Reading side chain swaps in a minibinder against MlrC

The binder covers an exposed strand edge, with its neighbouring loops and helices, on the Microcystin LR degradation protein MlrC N-terminal domain-containing protein. The sequence here may be just one domain. All structures and binding outcomes below come from computation, not measurement.

Target: MKVMIARLNHETNTFSPVPTPLAAFGNDGPAFGAQAYEDNKGKRTAMSAFIDLAEANGASLVTPVSATAYPSGRVDAAAYRTLCDAIVAGARGCGAILLDLHGAMAVESTDDGEGDLLERLRQQTPDVPIAVALDLHGNVTPKMMANADVIVSFKTYPHVDMYETGEHAGRSQFGWLNGGPRPAPCAMP

Starting 63-residue binder: SYLEGLFLMLRRPNGEIKILEIVRVDYSDPDDPKYSVYDSVTDTTVVVDAAEAERIIEEFINN

Here is the predicted structure of the unmutated complex.
């Protein structure tokens, strides 16, 4: 099974008037493809946990984006579009999606950057399970809940690292994919 | 304990959403902290020790 794993992580300071450009997502912009994998394999990010779990389950991986920016103003609309287009394209033909998100990213065009991304993914791939790990400062919006299947966060600083959050989200999703128990027998026709 | 502040949302196959949340931890006895565990399916909060909280979370994920 092919699994898409991506990281898009930025906490927006809405009091800052300066947009966050694409180049701010890493040392010299975001990592794409194999570099996104290399930047996260063996690290403490939620994406690192997703990679470890996917590999342990024998999945083939698509890692379209790893993008992290320090807290700053709203994300530039073109930067957001570039990152989200790559993530949405990477999800095509995948049987599962795992996302390492912040939960407080605002863009020039929307206050719910994560929710809008999830909505695009759900619309493109309505039957593909989507798991999300969020930062401790992240907010879960109604749009996020409507467009994801698993959301995990730990809201109390500093008791948990992001790898552990990713592990909880990933284990929930891979439990379902490997034929583990699913809730509610009334979901069967 | 690493459970403090946990928020966990799962979408069931029938489209229903269920939420489990560790809404409070009571450290009055630091050797035996008590966890207030909210479960949206029952719409109840129970106060349990760490071992029982872990069992509840595992059942929530697997059911």
């Amino acid at each position: 099974m092919k699994v898409m794993i991506a990281r898009l992580n930025h906490e927006t300071n809405t009091f800052s008037p300066v947009p966050t450009p694409l180049a701010a997502f890493g040392n010299d912009g975001p990592a794409f493809g194999a570099q996104a994998y290399e930047d996260n394999k063996g690290k403490r990010t939620a994406m690192s946990a997703f990679i470890d779990l996917a590999e342990a389950n024998g999945a083939s991986l698509v890692t379209p984006v790893s993008a992290t920016a320090y807290p700053s103003g709203r994300v530039d609309a073109a930067a957001y579009r570039t990152l989200c287009d790559a993530i949405v394209a990477g999800a095509r033909g995948c049987g599962a999606i795992l996302l390492d998100l912040h939960g407080a990213m605002a863009v020039e065009s929307t206050d719910d950057g994560e929710g809008d991304l999830l909505e695009r993914l759900r619309q493109q791939t309505p039957d593909v399970p989507i798991a999300v790990a969020l930062d401790l400062h992240g907010n879960v919006t109604p749009k996020m809940m409507a467009n994801a299947d698993v959301i995990v966060s730990f809201k109390t600083y500093p008791h948990v690292d992001m790898y552990e959050t990713g592990e909880h989200a990933g284990r929930s999703q891979f439990g379902w994919l490997n034929g583990g128990p699913r809730p509610a027998p009334c979901a069967m026709p | 304990s690493y459970l403090e502040g946990l928020f966990l949302m799962l979408r069931r196959p029938n489209g229903e959403i269920k939420i489990l949340e560790i809404v409070r931890v009571d450290y009055s006895d630091p050797d035996d902290p008590k966890y207030s565990v909210y479960d949206s399916v029952t719409d109840t909060t129970v106060v349990v020790d760490a071992a029982e909280a872990e069992r509840i979370i595992e059942e929530f994920i697997n059911n």

The binder's first strand pairs with the target backbone at D149, I151, S153 and K155. Every swap is in the binder, and each variant is compared with the parent sequence, meaning the best design so far.

M9->W changes a first-strand methionine lying against target M145, D149, V150 and I151. Once it is introduced, the binder is predicted to be weaker. Tryptophan adds target A148, but the pose shifts: binder R11 loses its hydrogen bond to target A146, and binder I17 leaves target M145. The rigid ring is probably too bulky here.

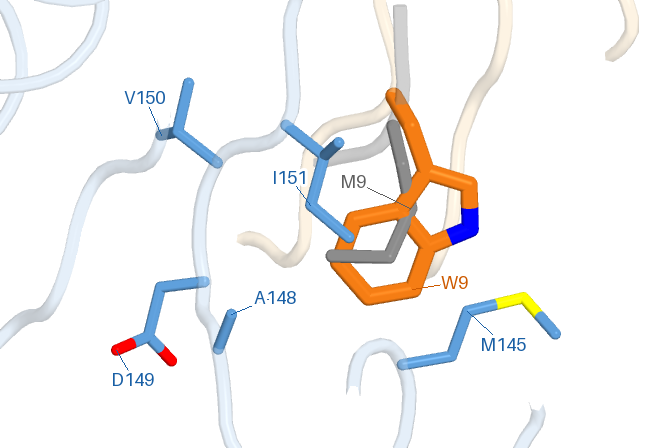
M9->W beside target M145 and I151, with the old side chain gray, the new one orange and target residues blue. In every panel, a dashed line is a polar contact in that particular model; the discussion ignores those that don't recur across predictions.

G5->L comes with R11->V, both in the first strand. G5 pairs with the backbone of target K155, while R11 salt-bridges to target D149 and hydrogen-bonds to the backbone of M145, A146 and A148. Basically, the pair pushes predicted binding far downward. No reliable pose emerges. Valine cannot make arginine's polar contacts and leucine may crowd the strand pairing, but the effects can't be separated.

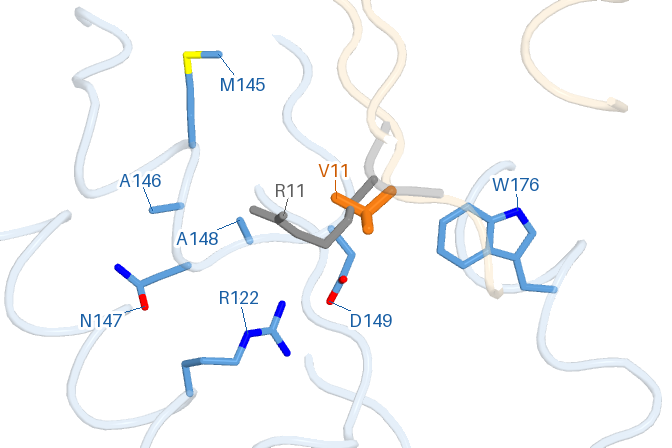
R11->V near target M145, A146, A148 and D149.

K18->R alters a second-strand residue with no lasting target contact. Where it is made, predicted affinity slips. Arginine makes no lasting contact either, so the interface offers no explanation.

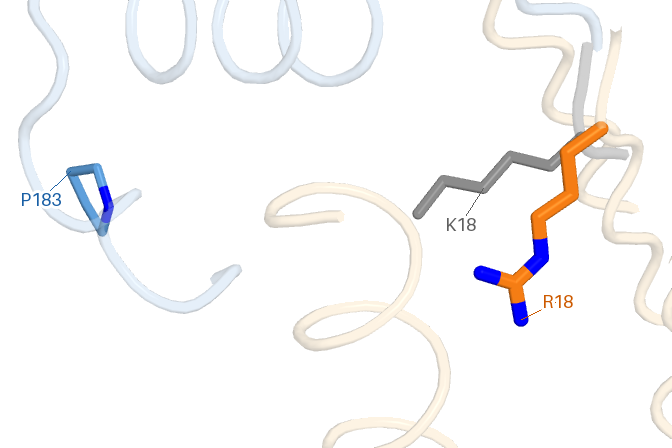
K18->R shown with target P183.

R12->Q and K34->L sit in the first and third strands, neither in steady contact with the target. The binder bearing both is predicted to engage more tightly, and becomes the parent sequence. The new residues also stay clear of the target. Shedding positive charge or steadying the fold might help, but that is a guess.

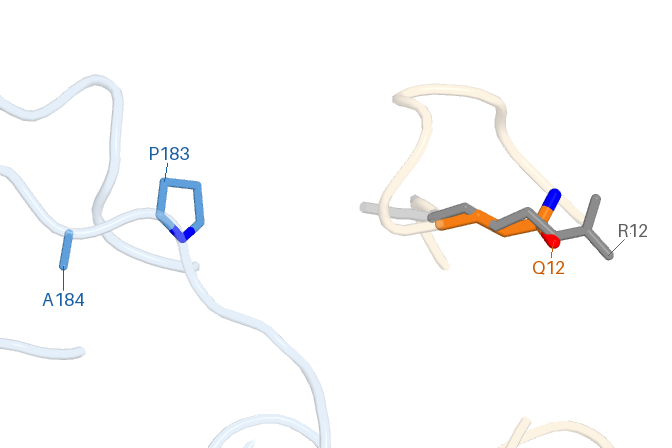
R12->Q shown with target P183 and A184.

L3->E and F7->K introduce charges at a loop leucine that grazes target F154 and a first-strand phenylalanine resting on target V140 and K155. Carrying both, the binder is expected to attach far less firmly. It has no dependable pose. A lysine facing V140 and the positive K155 is a plausible cause, though L3->E may contribute.

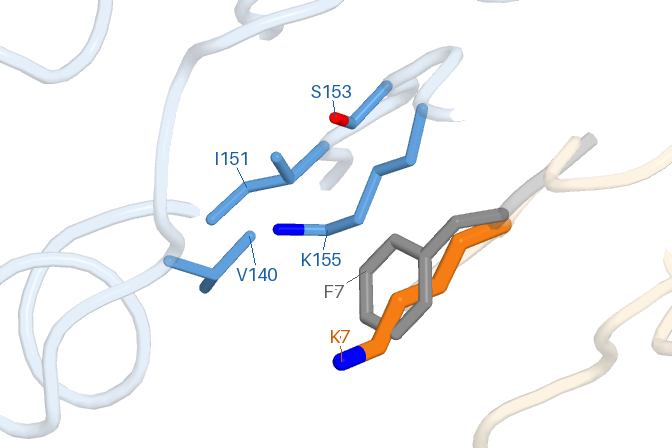
F7->K among target V140, I151, S153 and K155.

F7->W enlarges that same ring on target V140 and K155. Once it is in, the model gives a tighter binder, and the swap is kept. Tryptophan retains those contacts and the backbone bond to target S153, and now also packs against I151 and S153. The broader ring likely covers this largely nonpolar patch better.

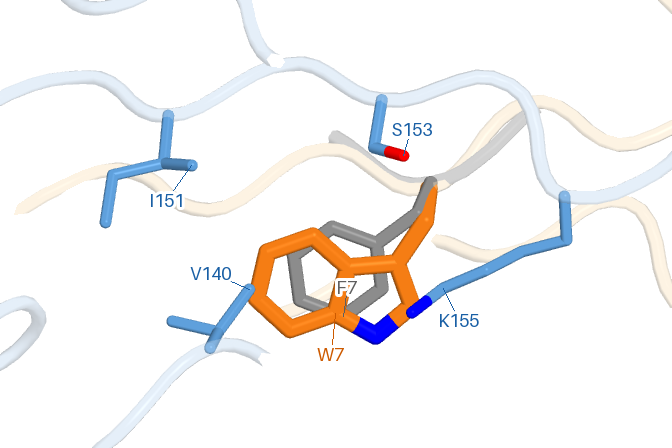
F7->W among target V140, I151, S153 and K155.

L10->M, Y27->R and I61->R arrive together. First-strand L10 rests on target V150, loop residue Y27 has no steady contact, and helix residue I61 just brushes target S172. Basically, the trio pushes predicted binding upward, and all three enter the parent sequence. M10 reaches target S172 as well as V150, while R27 stays off the interface. R61 hydrogen-bonds to target H168 and S172 and lies along R171 despite their like charges. Binder Y2 gains target F154 and a backbone hydrogen bond to E164, and binder L6 gains H168, though M9 leaves D149. Better coverage of the target helix may explain the gain, but no single swap can be credited.

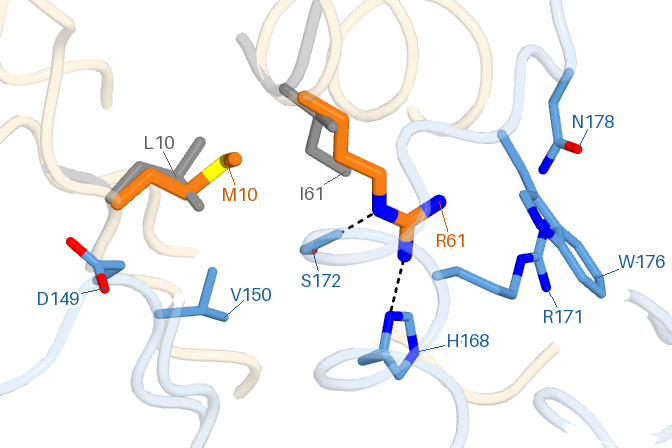
I61->R and L10->M near target V150, H168, R171 and S172.

E4->I, R11->V and R61->Q change a loop glutamate skimming target F154 and V160, the arginine at target D149, and the arginine at target H168 and S172. Where all three are made, computed affinity falls steeply. No convincing pose is found. Losing R11's salt bridge is again a suspect, with the other swaps clouding the matter.

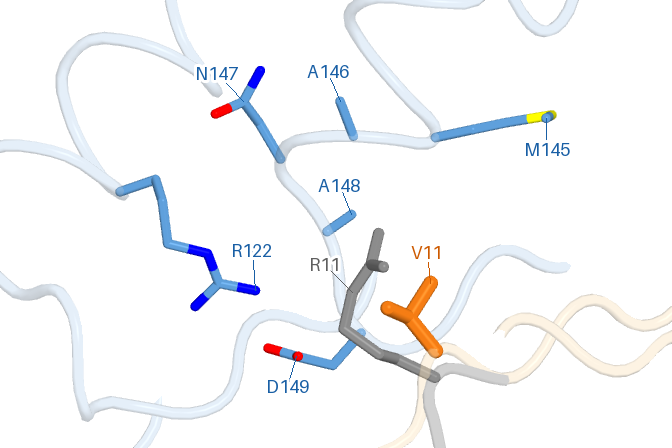
R11->V overlaid on the parent's pose, near target M145, A148 and D149.

Y2->R, R11->H and E58->N form the next variant. Loop residue Y2 lies on target F154 and V160, with backbone hydrogen bonds to E164 and H168; R11 bridges to target D149; and helix residue E58 grazes target R171. This binder is predicted to engage far less tightly than its parent. R2 only skims the target, and N58 loses touch. H11 keeps the hydrogen bonds to target M145 and A148 but lacks the salt bridge. Lost aromatic packing and lost charge pairing could both matter.

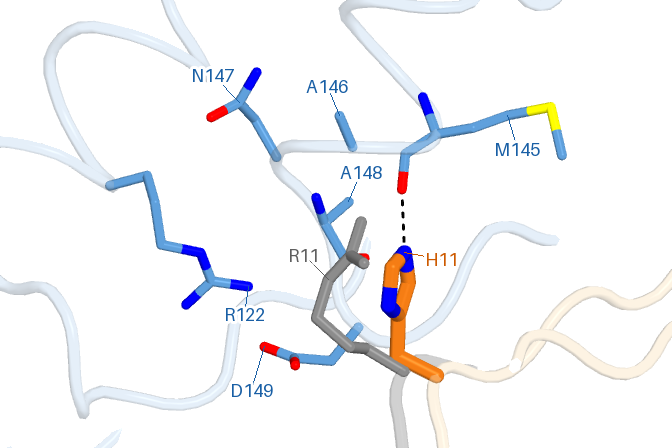
R11->H near target M145, A148 and D149.

E4->R and R61->M replace the glutamate near target F154 and V160 and the arginine bonded to target H168 and S172. Carrying them, the binder should attach far less firmly, by prediction. R4 settles on target T156, and M61 touches S172 without hydrogen bonding. The pose shifts, and binder Y2 loses target F154, V160 and its bond to E164. Either swap could be loosening the hold around the target helix.

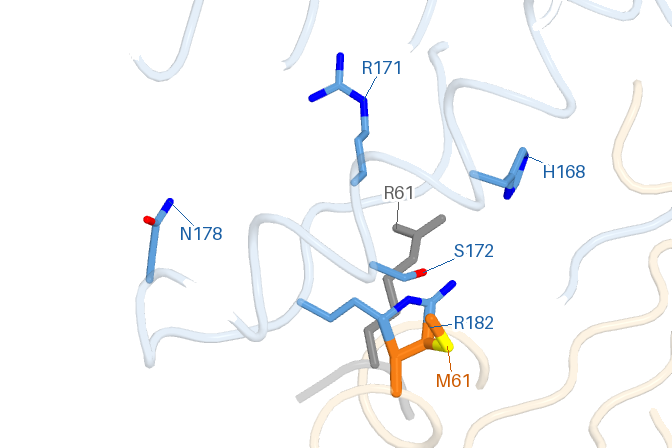
R61->M near target H168, R171 and S172.

Y2->L, L3->V and I17->T alter the tyrosine on target F154 and V160, its neighbour brushing F154 and H168, and the second-strand isoleucine on target M145. Once they are introduced, the modelled binder is much weaker. L2 makes no steady contact and T17 hardly reaches M145. V3 takes over F154 and V160, but a small side chain apparently cannot offset the combined losses.

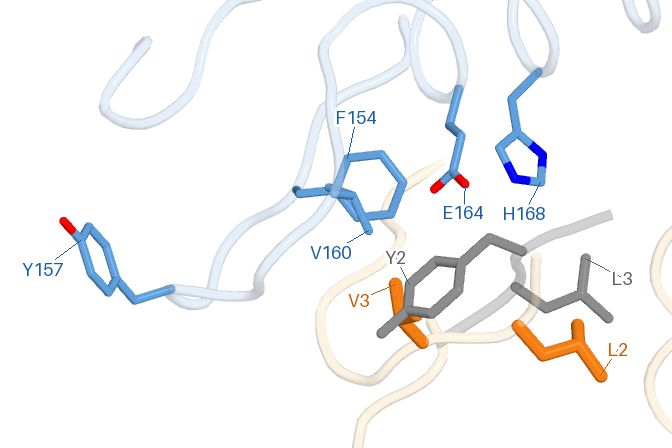
Y2->L and L3->V near target F154, V160, E164 and H168.

S1->D, R11->D and I17->Q affect the terminal serine grazing target H168, the arginine at target D149 and the isoleucine on target M145. Basically, they push expected binding sharply downward. The binder finds no trustworthy pose. Aspartate would probably repel D149, and glutamine is a poorer nonpolar partner for M145, though neither is tested alone.

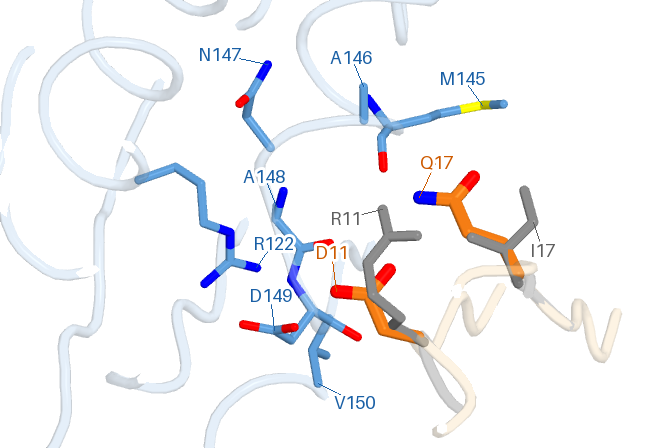
R11->D and I17->Q overlaid on the parent's pose, near target M145 and D149.

E4->K alone reverses the charge of the loop residue that lightly touches target F154 and V160. Where it is made, predicted affinity drops a long way. Like arginine earlier, lysine moves onto target T156, while binder Y2 loses target F154 and its bond to E164. A long positive side chain here seems to disturb the loop, so E4->R may account for much of that earlier loss.

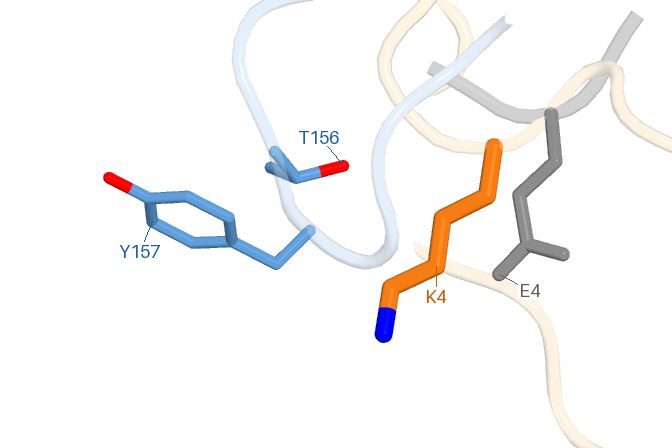
E4->K beside target T156 and Y157.

L6->F and R11->W put aromatics in place of the first-strand leucine on target F154 and H168 and the arginine at target D149. The binder bearing them is computed to engage far less tightly. Its placement becomes uncertain. Tryptophan cannot form the salt bridge, and phenylalanine may add crowding.

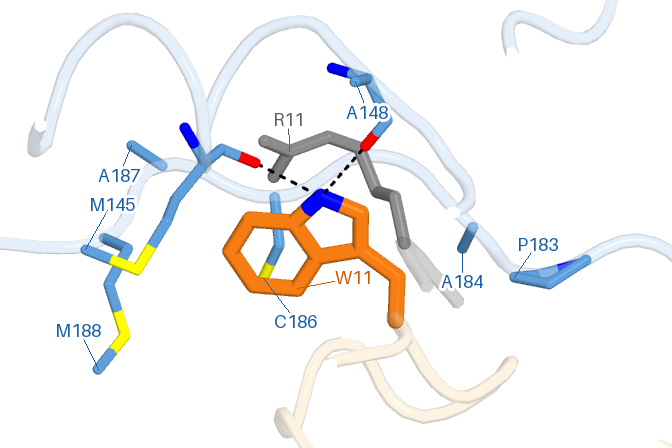
R11->W shown with target M145, A148 and P183.

W7->E trades the ring covering target V140, I151, S153 and K155 for an acid. Carrying it, the binder is predicted to attach much less firmly. Glutamate keeps the backbone pairing and even salt-bridges to K155, but abandons V140 and I151, while binder M9 moves from target M145 to V140. Nonpolar coverage appears to be worth more here than a charge pair.

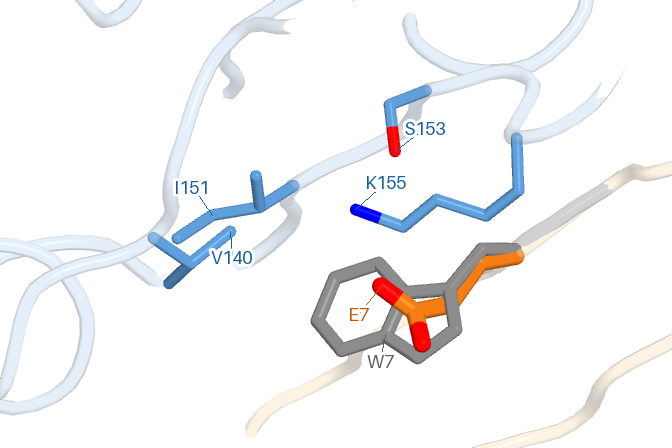
W7->E among target V140, I151, S153 and K155.

M9->I branches the side chain lying on target M145 and I151. Once it is introduced, the predicted binding is weaker. Isoleucine touches target V140 instead of M145, and binder W7 loses target I151. A new salt bridge from binder E21 to target K155 doesn't compensate. Since tryptophan also fares worse, this spot seems to suit methionine's slim, flexible shape.

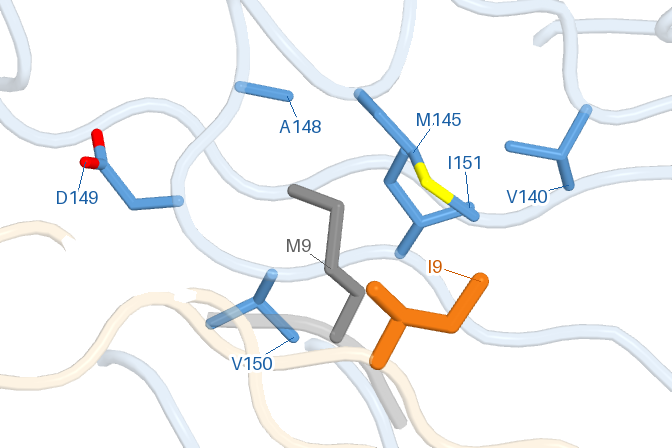
M9->I near target V140, M145 and I151.

N62->D changes a residue at the end of the binder's helix with no steady target contact. Basically, it leaves predicted binding about where it was, and the parent sequence stays. Aspartate only grazes target R182, probably too loosely to matter.

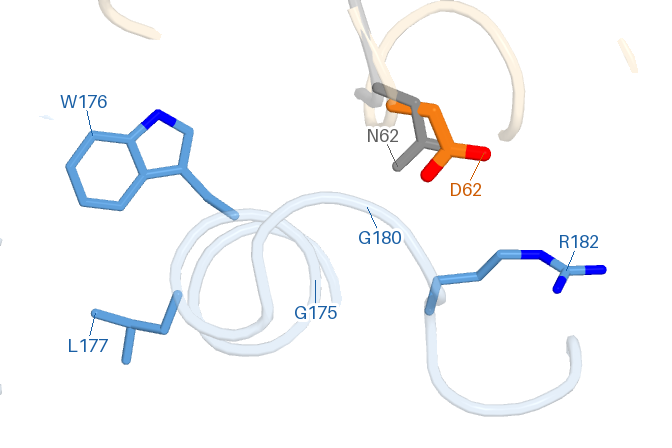
N62->D near target W176 and R182.

The best design overall carries F7->W, L10->M, R12->Q, Y27->R, K34->L and I61->R. Its interface is confidently modelled, and it is predicted to bind far better than the start.

Final sequence: SYLEGLWLMMRQPNGEIKILEIVRVDRSDPDDPLYSVYDSVTDTTVVVDAAEAERIIEEFRNN

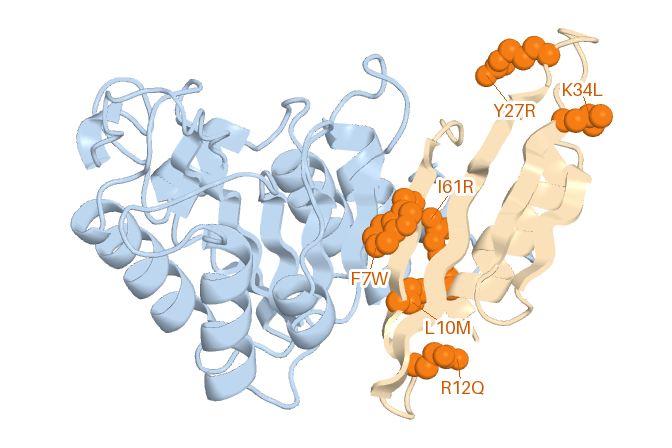
The final complex, with the target pale blue, the binder pale orange and side chains that differ from the start as orange spheres.

For this target, the predictions favor a strand paired along D149 to K155 through binder positions 5, 7, 9 and 11. Position 7 wants a large aromatic over target V140 and I151, and position 9 a flexible methionine against target M145 and I151. Arginine at 11, bridging to target D149, looks important: every variant replacing it fares far worse, although each carries other swaps.

With less direct evidence, the predictions also favor Y2 and L6 on target F154, I17 on target M145, and M10 and R61 reaching the target helix at S172. They argue against charge at position 7, a bulky ring or branching at 9, and lysine or probably arginine at 4, even though the glutamate there makes little contact itself.